# Fitting a helical minibinder to a VapC toxin

How do you cover a protein surface where greasy side chains sit right beside charged ones? Burying the first kind is usually favorable, while burying the second means stripping away water. This site on a type II toxin-antitoxin system VapC family toxin from Acidimicrobiia has both, spread over a helix, nearby strands and loops.

Target sequence: MLDAWPLVRFAMDEPVYVAVIGELFRGPDRVIVSSINLGEVHYKVARRKGSVSADRMWDDVCNRAQVEAPTLELTRAAARLALTSRIPWADAHAAATAIAHGGVLWSGDAHLTKPGPWKRLDLRKPGMPPRAGGTE

Starting minibinder, 67 residues: SKKEIKKRLKKFKKAVKTQAGFYGDALNEKANGNDDKATQIAIRVFKRALPALKKEYKRIKKELAAA

Predicted starting complex, target first:
């Protein structure tokens, strides 16, 4: 499961995340992206590089990952997480999607790398240990 | 230009160091008994990403030497 944070950096050609996300896409693991977070990435890329670049990123992600629109049930789960974990709406959708699939949420966003009911991998801090399932 | 090649070289050198750190950290998680699915995926991804970055760093270094 990927949220907006690593996808924006992938789209901005940051070498570490281009390599990491590229190998994740090429590997045997199913990559899931919420359409809520993909929309956030589209907006951020369009602001920086224009709508054409954002559309190219959108198509690339759709071709290489499983993009999932939220169901009503998932949307309600995200609303509950936004309240109980005190995280923004888009982040709550990423967390709810990860929980629903039993997957690991790959993010460098502080809201999603803090303790919570989702499994997580912290991509924010170069040279810092990845955190599988929480802070140790 | 030589200046832009040097800028790219510095960027990729930092990226190689960062990726080596990610790979080492994932291996340490496994060694500490945290060999769950998340750690297994991280090890596999970072193991492949690291040589990809090293190859690019080496190519840029050769490009600078030839400039």
């Amino acid at each position: 499961m990927l949220d907006a944070w690593p996808l924006v950096r992938f789209a901005m050609d940051e070498p570490v995340y281009v390599a990491v996300i590229g190998e994740l896409f090429r590997g045997p693991d199913r990559v899931i992206v919420s359409s809520i977070n993909l929309g956030e990435v589209h907006y951020k890329v369009a602001r920086r590089k224009g709508s054409v670049s954002a559309d190219r990123m959108w198509d690339d992600v759709c071709n290489r990952a499983q993009v999932e629109a939220p169901t009503l049930e998932l949307t309600r789960a995200a609303a509950r997480l936004a309240l109980t974990s005190r995280i923004p709406w888009a982040d709550a959708h990423a967390a709810a999607t990860a929980i629903a699939h039993g997957g690991v949420l790959w993010s460098g966003d502080a809201h999603l790398t803090k303790p919570g009911p989702w499994k997580r991998l912290d991509l924010r801090k170069p040279g810092m240990p990845p955190r599988a399932g929480g802070t140790e | 230009s030589k200046k832009e090649i040097k800028k790219r070289l510095k960027k990729f050198k930092k990226a190689v160091k960062t990726q080596a750190g990610f790979y080492g950290d994932a291996l340490n998680e496994k060694a500490n008994g945290n060999d769950d699915k998340a750690t297994q995926i991280a090890i596999r991804v970072f193991k492949r990403a690291l040589p990809a970055l090293k190859k690019e760093y080496k190519r840029i270094k050769k490009e600078l030497a030839a400039a």

All structures and outcomes here are computed predictions, and none comes from an experiment.

The binder meets the target with two helices. Each variant is compared with the parent, the best design so far, and its substitutions carry forward only if it does better. Target residues are always labelled as such; the others belong to the binder.

## The target helix and neighboring strands

Q: A49, on binder helix 2, rests against target A19 and V20. Does the A49K variant bind more tightly than the parent?

A: No, predicted binding is far weaker. No reliable bound structure emerges, probably because a long, charged lysine cannot fit where a methyl group sits.

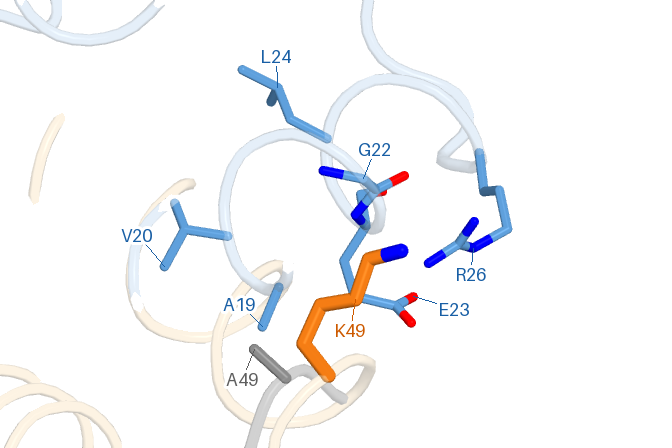
A49K overlaid on the parent's pose near target A19, V20 and E23, with the old side chain gray, the new one orange and target residues blue. Only one of the repeated predictions is pictured each time, with dashes for its possible hydrogen bonds; the text goes by what most predictions agree on, which may be fewer bonds.

Q: F12, on helix 1, lies against target P15. How does F12E change affinity?

A: It probably lowers it, and the binder's placement becomes uncertain. Aromatic rings stack well on proline, and a carboxylate is likely a poor replacement.

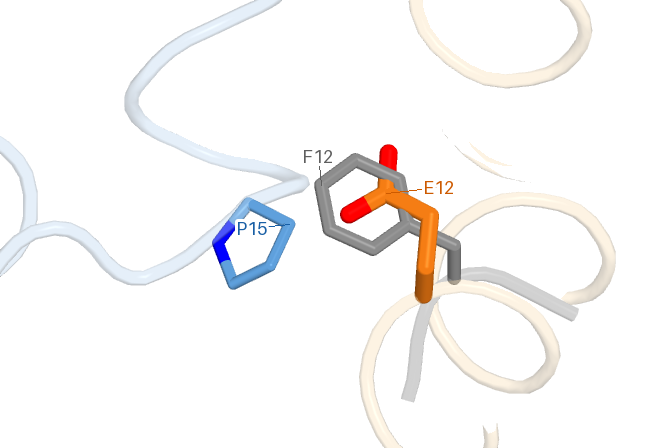
F12E beside target P15.

Q: On helix 2, A38 touches target V104, and F46 touches target V20 and W106. If I introduce A38I and F46Y, does binding go down?

A: Yes, predicted binding drops, with no dependable pose. Extra bulk or a buried hydroxyl could be responsible, but the pair cannot tell us which.

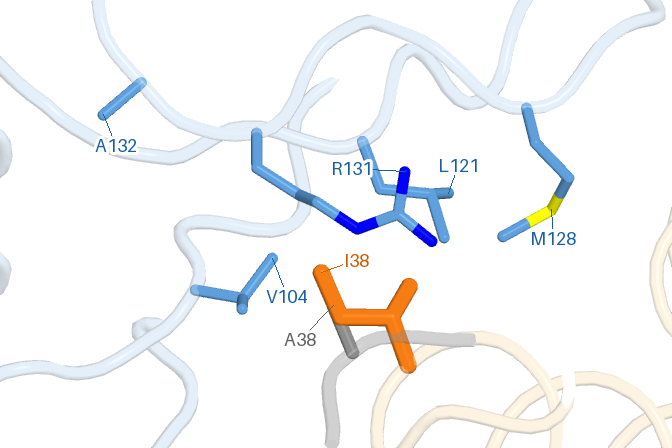
A38I near target V104, L121 and M128.

Q: P51, in helix 2, has no lasting target contact. Does P51Q loosen the binder's hold?

A: No, the modelled hold becomes firmer, and this variant becomes the parent. Q51 makes no lasting contact either, and A38 loses target V104, so these contacts don't explain the gain. Proline interrupts a helix's backbone hydrogen bonds, and removing it may steady helix 2.

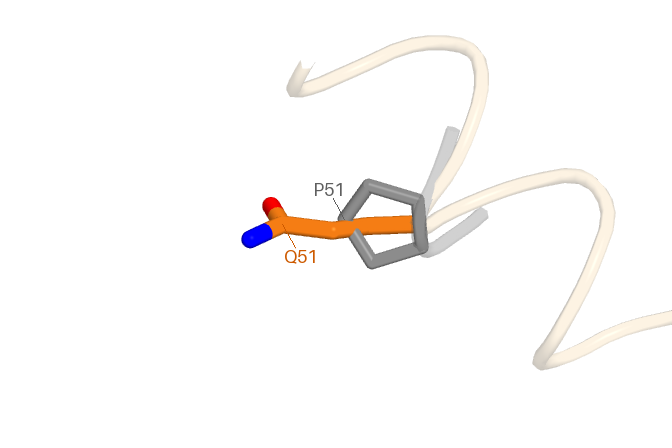
P51Q, with no target residue close enough to draw.

## The loops and the helix face

Q: F12 touches target P15, and F22 meets target V16, R124 and P126. E29 lies along target G127 to P129, and R48 forms a salt bridge with target E23. Following F12W, F22R, E29K and R48S, how does the binder compare with the parent?

A: It is predicted to bind far worse. W12 keeps its contact, and R22 hydrogen-bonds to target Y17 and the backbone of target L123. However, K29 leaves the loop and S48 cannot make the salt bridge. Those losses may outweigh the new bonds, though no substitution is isolated.

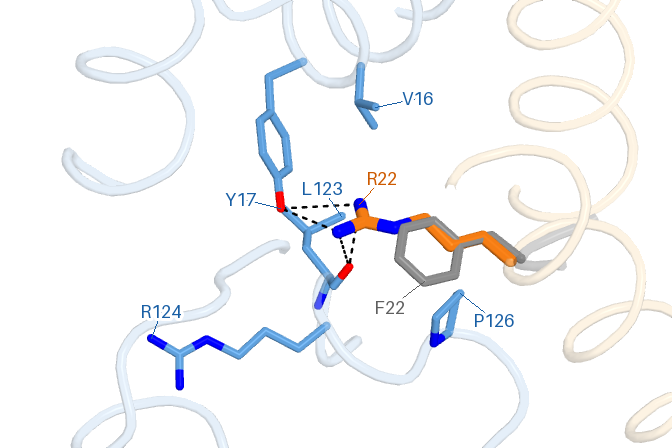
F22R among target V16, Y17, L123 and P126.

Q: I5 has no steady contact, F12 and F22 sit as above, and F46 touches target V20, W106 and P126. Would a variant with I5L, F12W, F22L and F46Y improve on the parent?

A: No, it is a predicted setback. W12 stays on target P15, but L22 keeps only target P126, which Y46 loses. Thinner packing across helix and loop is a plausible cause.

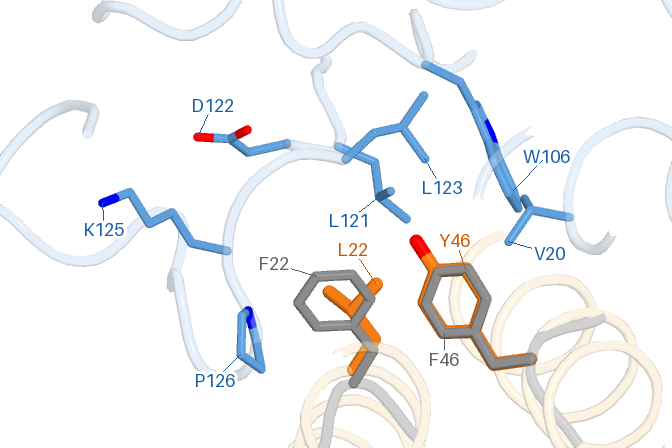
F46Y and F22L near target V20, W106 and P126.

Q: F46 and A49 share target V20 among their contacts. Does the variant with F46L and A49R bind more tightly?

A: No, computed binding is far weaker, and no convincing complex forms. Arginine probably crowds position 49 as lysine seems to, although F46L may contribute.

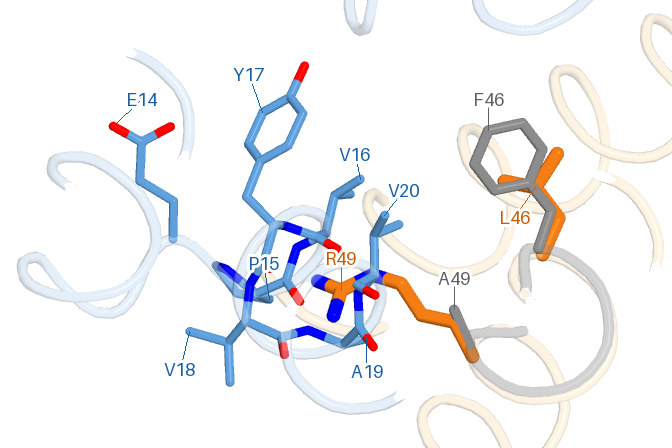
A49R and F46L overlaid on the parent's pose near target V16, A19 and V20.

## Around the target's acidic residues

Q: I41, on helix 2, sits against target D29 and W106. How does I41V change affinity?

A: It probably leaves it unchanged. Valine keeps both contacts, so isoleucine's extra carbon seems dispensable.

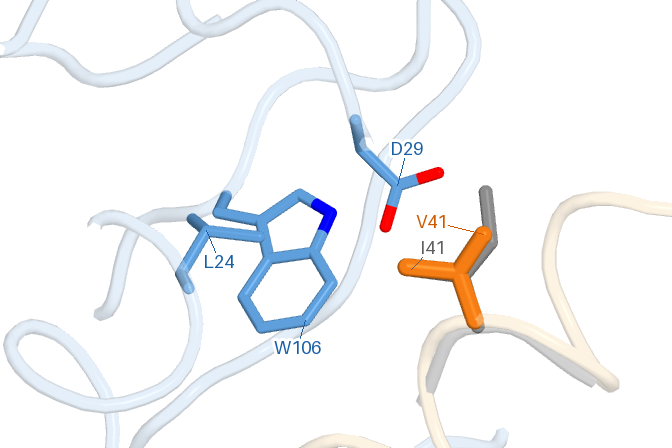
I41V beside target L24, D29 and W106.

Q: F12 covers target P15, and R48 pairs with target E23. If I introduce F12L and R48E, does binding go down?

A: Yes, it is predicted to drop. L12 still reaches the proline, while E48 puts a negative charge beside target E23. Trading attraction for repulsion is a likely cost, but the lost ring could matter too.

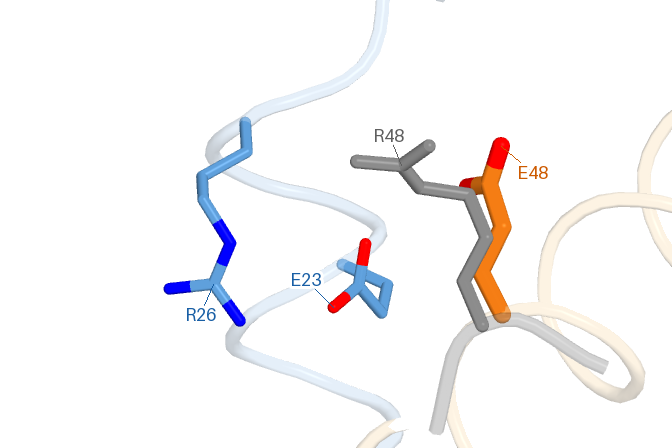
R48E near target E23 and R26.

Q: L53, on helix 2, leans on target P15 and A19. Does L53D weaken the hold?

A: No, the predicted hold is about the same. D53 only grazes the target, but Q19 gains a hydrogen bond to the backbone of target V16, and F22 and F46 reach target L123. These adjustments may compensate.

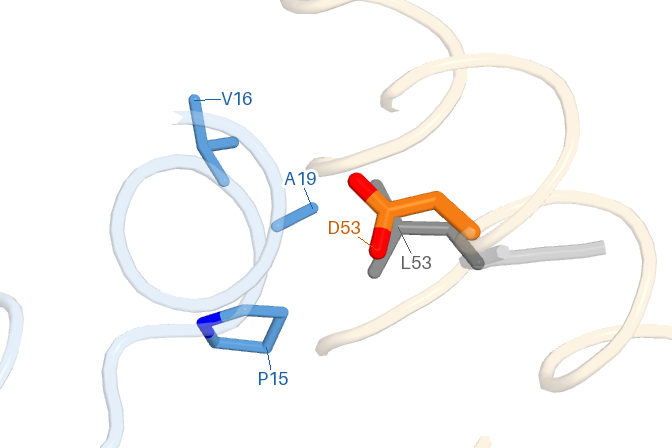
L53D near target P15, V16 and A19.

Q: R44 touches target P28 and forms a salt bridge with target D29, while F12 rests on target P15. Following F12L and R44M, how does the binder compare?

A: It binds worse in the prediction. M44 keeps target P28 but loses the salt bridge, I41 slips off target D29, and L12 hardly reaches its proline. Since F12L also accompanies R48E, neither result proves that an arginine is needed.

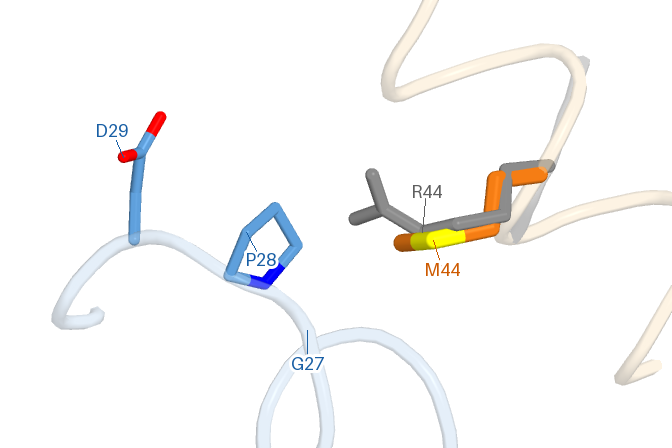
R44M beside target P28 and D29.

Q: Q19, on helix 1, only brushes target V16 and V20, while I41 contacts target D29 and W106. Would Q19L with I41T be an improvement?

A: Yes, a predicted improvement, and both carry forward. L19 settles against target V20, while T41 makes only slight contact with its neighbors. Leucine on a nonpolar patch is an appealing explanation, though it is not tested alone.

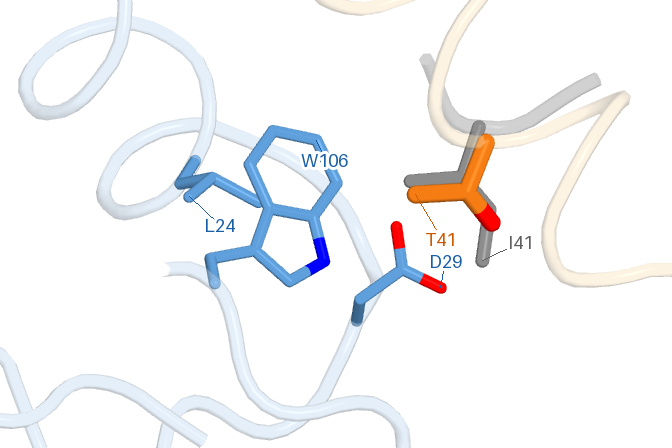
I41T near target L24, D29 and W106.

## Along the target helix and across to its tryptophan

Q: F12 still lies on target P15. Does the F12Y variant bind more tightly than the new parent?

A: No, predicted binding is essentially unchanged. Tyrosine keeps a ring on the proline, and its hydroxyl appears to be tolerated.

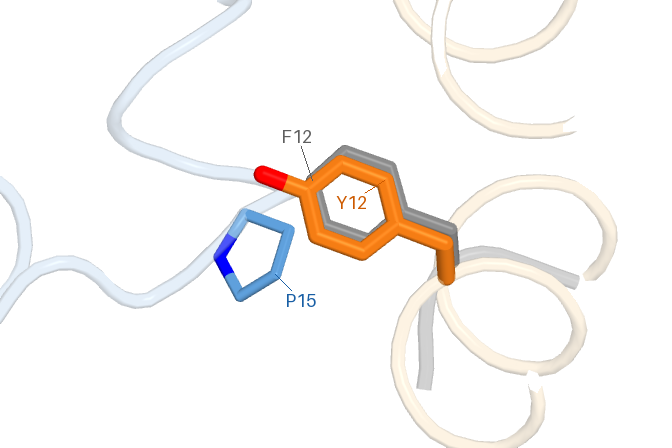
F12Y beside target P15.

Q: A49 remains against target A19 and V20. How does A49Q change affinity?

A: It probably lowers it sharply. Q49 hydrogen-bonds to target E23 but leaves target V20. Elsewhere, L19 loses target V20, V45 loses target W106, and L53 loses target P15. Even a neutral side chain seems to wedge the surfaces apart, pointing to size as the problem here.

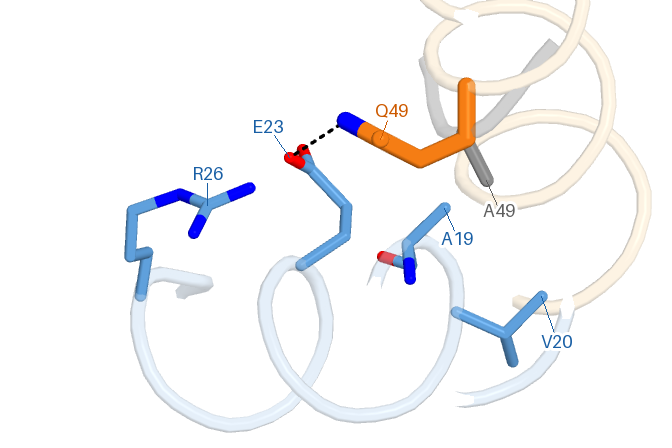
A49Q among target A19, V20 and E23.

Q: D25 hydrogen-bonds to the backbone of target G127, and A42 skims target W106 and L121. F46 meets those two and target V20, while L53 touches target P15 and A19. If I introduce D25W, A42M, F46Y and L53F, does binding go down?

A: Yes, predicted binding falls steeply, leaving no trustworthy pose. All four side chains grow and the D25 carboxylate disappears, so crowding or a lost hydrogen bond could be responsible.

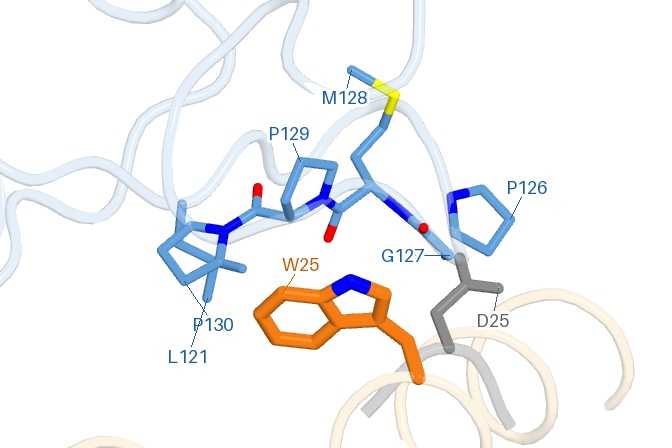
D25W near target P126, G127 and M128.

Q: F12 contacts target P15, and A52, on helix 2, just reaches target E23. Do F12Y and A52F reduce the hold?

A: No, the modelled hold is unaffected. Y12 keeps the proline and F52 gains target A19, a contact that apparently adds little.

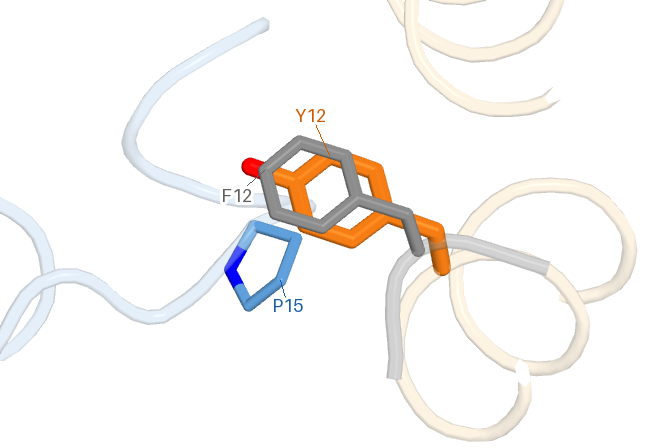
F12Y next to target P15.

Q: K10 has no steady contact, T18 touches target V16, L19 touches target V20, and A42 skims target W106 and L121. Following K10R, T18I, L19V and A42R, how does the binder compare?

A: It is predicted to bind better and becomes the parent. I18, V19 and A15 gather on target V16 as F22 leaves it. R42 lies against target W106 and L121, T41 gains a hydrogen bond to target D29, and R10 has no steady partner. Nonpolar cover for the valine and arginine's long reach to the tryptophan may both help, but the credit cannot be divided.

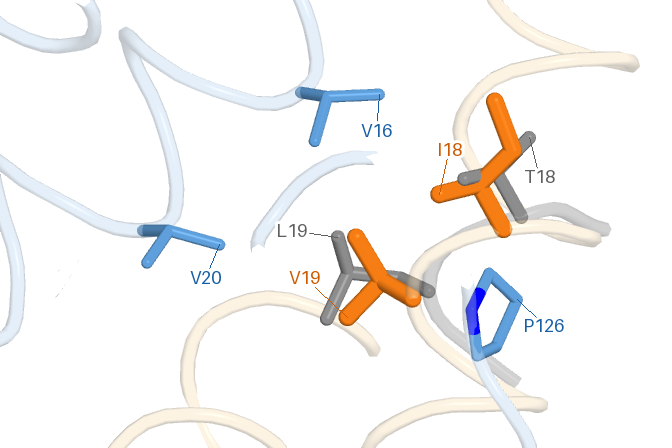
L19V and T18I near target V16, V20 and P126.

## The edge of the interface

Q: In this parent, F12 rests on target P15 and A52 has no lasting contact. Would F12Y with A52F improve matters now?

A: No, the prediction is a lateral change. Y12 again meets target P15 and F52 meets target A19, suggesting that extra contact at this edge is worth little.

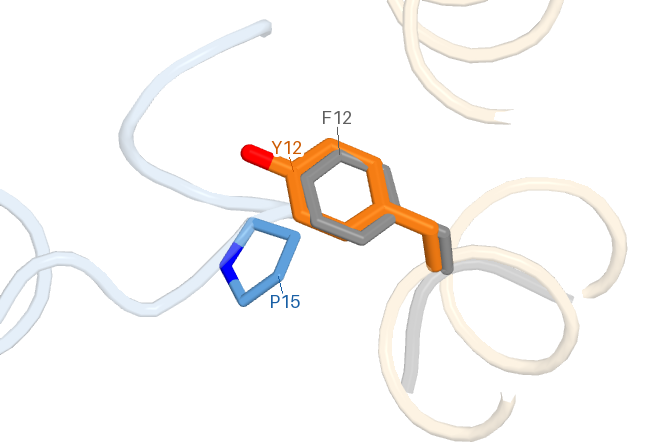
F12Y alongside target P15.

Q: K6, on helix 1, makes no steady target contact. Does the K6E variant bind more tightly?

A: No, computed binding is essentially unchanged. E6 has no steady partner either, which probably explains why reversing the charge is tolerated.

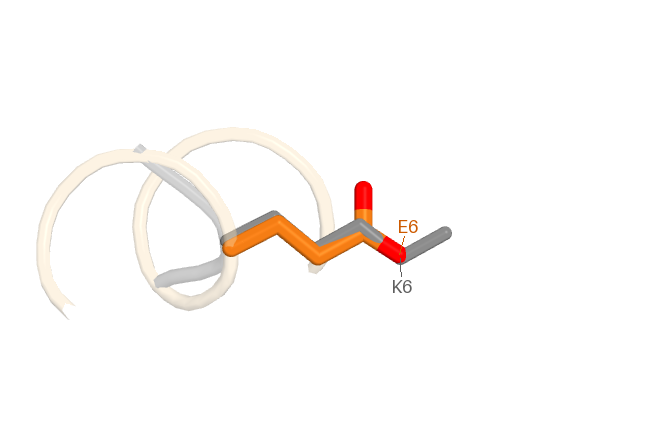
K6E, with no target residue near enough to draw.

## What this target wants from a binder

The best design carries K10R, T18I, Q19V (by way of leucine), I41T, A42R and P51Q. It is predicted to bind far better than the start, with a confidently modelled interface.

Final sequence: SKKEIKKRLRKFKKAVKIVAGFYGDALNEKANGNDDKATQTRIRVFKRALQALKKEYKRIKKELAAA

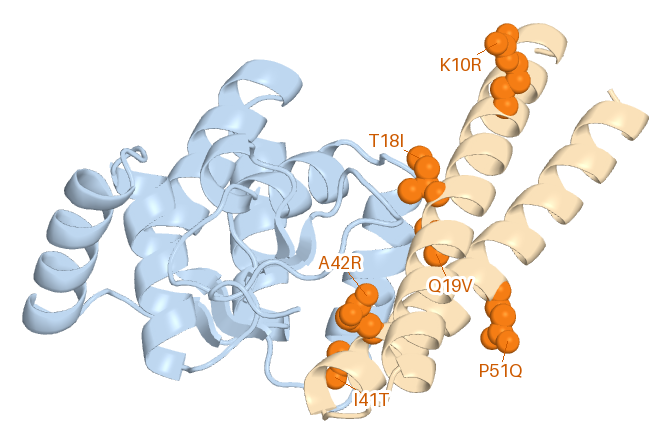
The final complex, with the target pale blue, the binder pale orange and side chains that differ from the start as orange spheres.

The predictions favor a nonpolar face along the target helix. That means phenylalanine or tyrosine at binder position 12 for target P15, and A15, I18 and V19 around target V16. V45 and F46 span target V20 and W106, with R42 lying against target W106 and L121. The clearest preference is for a small residue at position 49, where every larger one tried comes with a large predicted loss.

Around that core, the favored design puts F22 and D25 on the target loop containing P126, and T41 and R44 beside target D29, with R48 next to target E23. Support for these choices comes from combined substitutions, so it is less certain. Binder positions 6, 52 and 53 tolerate at least some change.

The predictions argue against bulk at position 49, glutamate at 12 and proline at 51. More tentatively, they disfavor an acid facing target E23 and replacing F22 or F46. They also caution against counting on a new hydrogen bond when it comes at the expense of existing packing.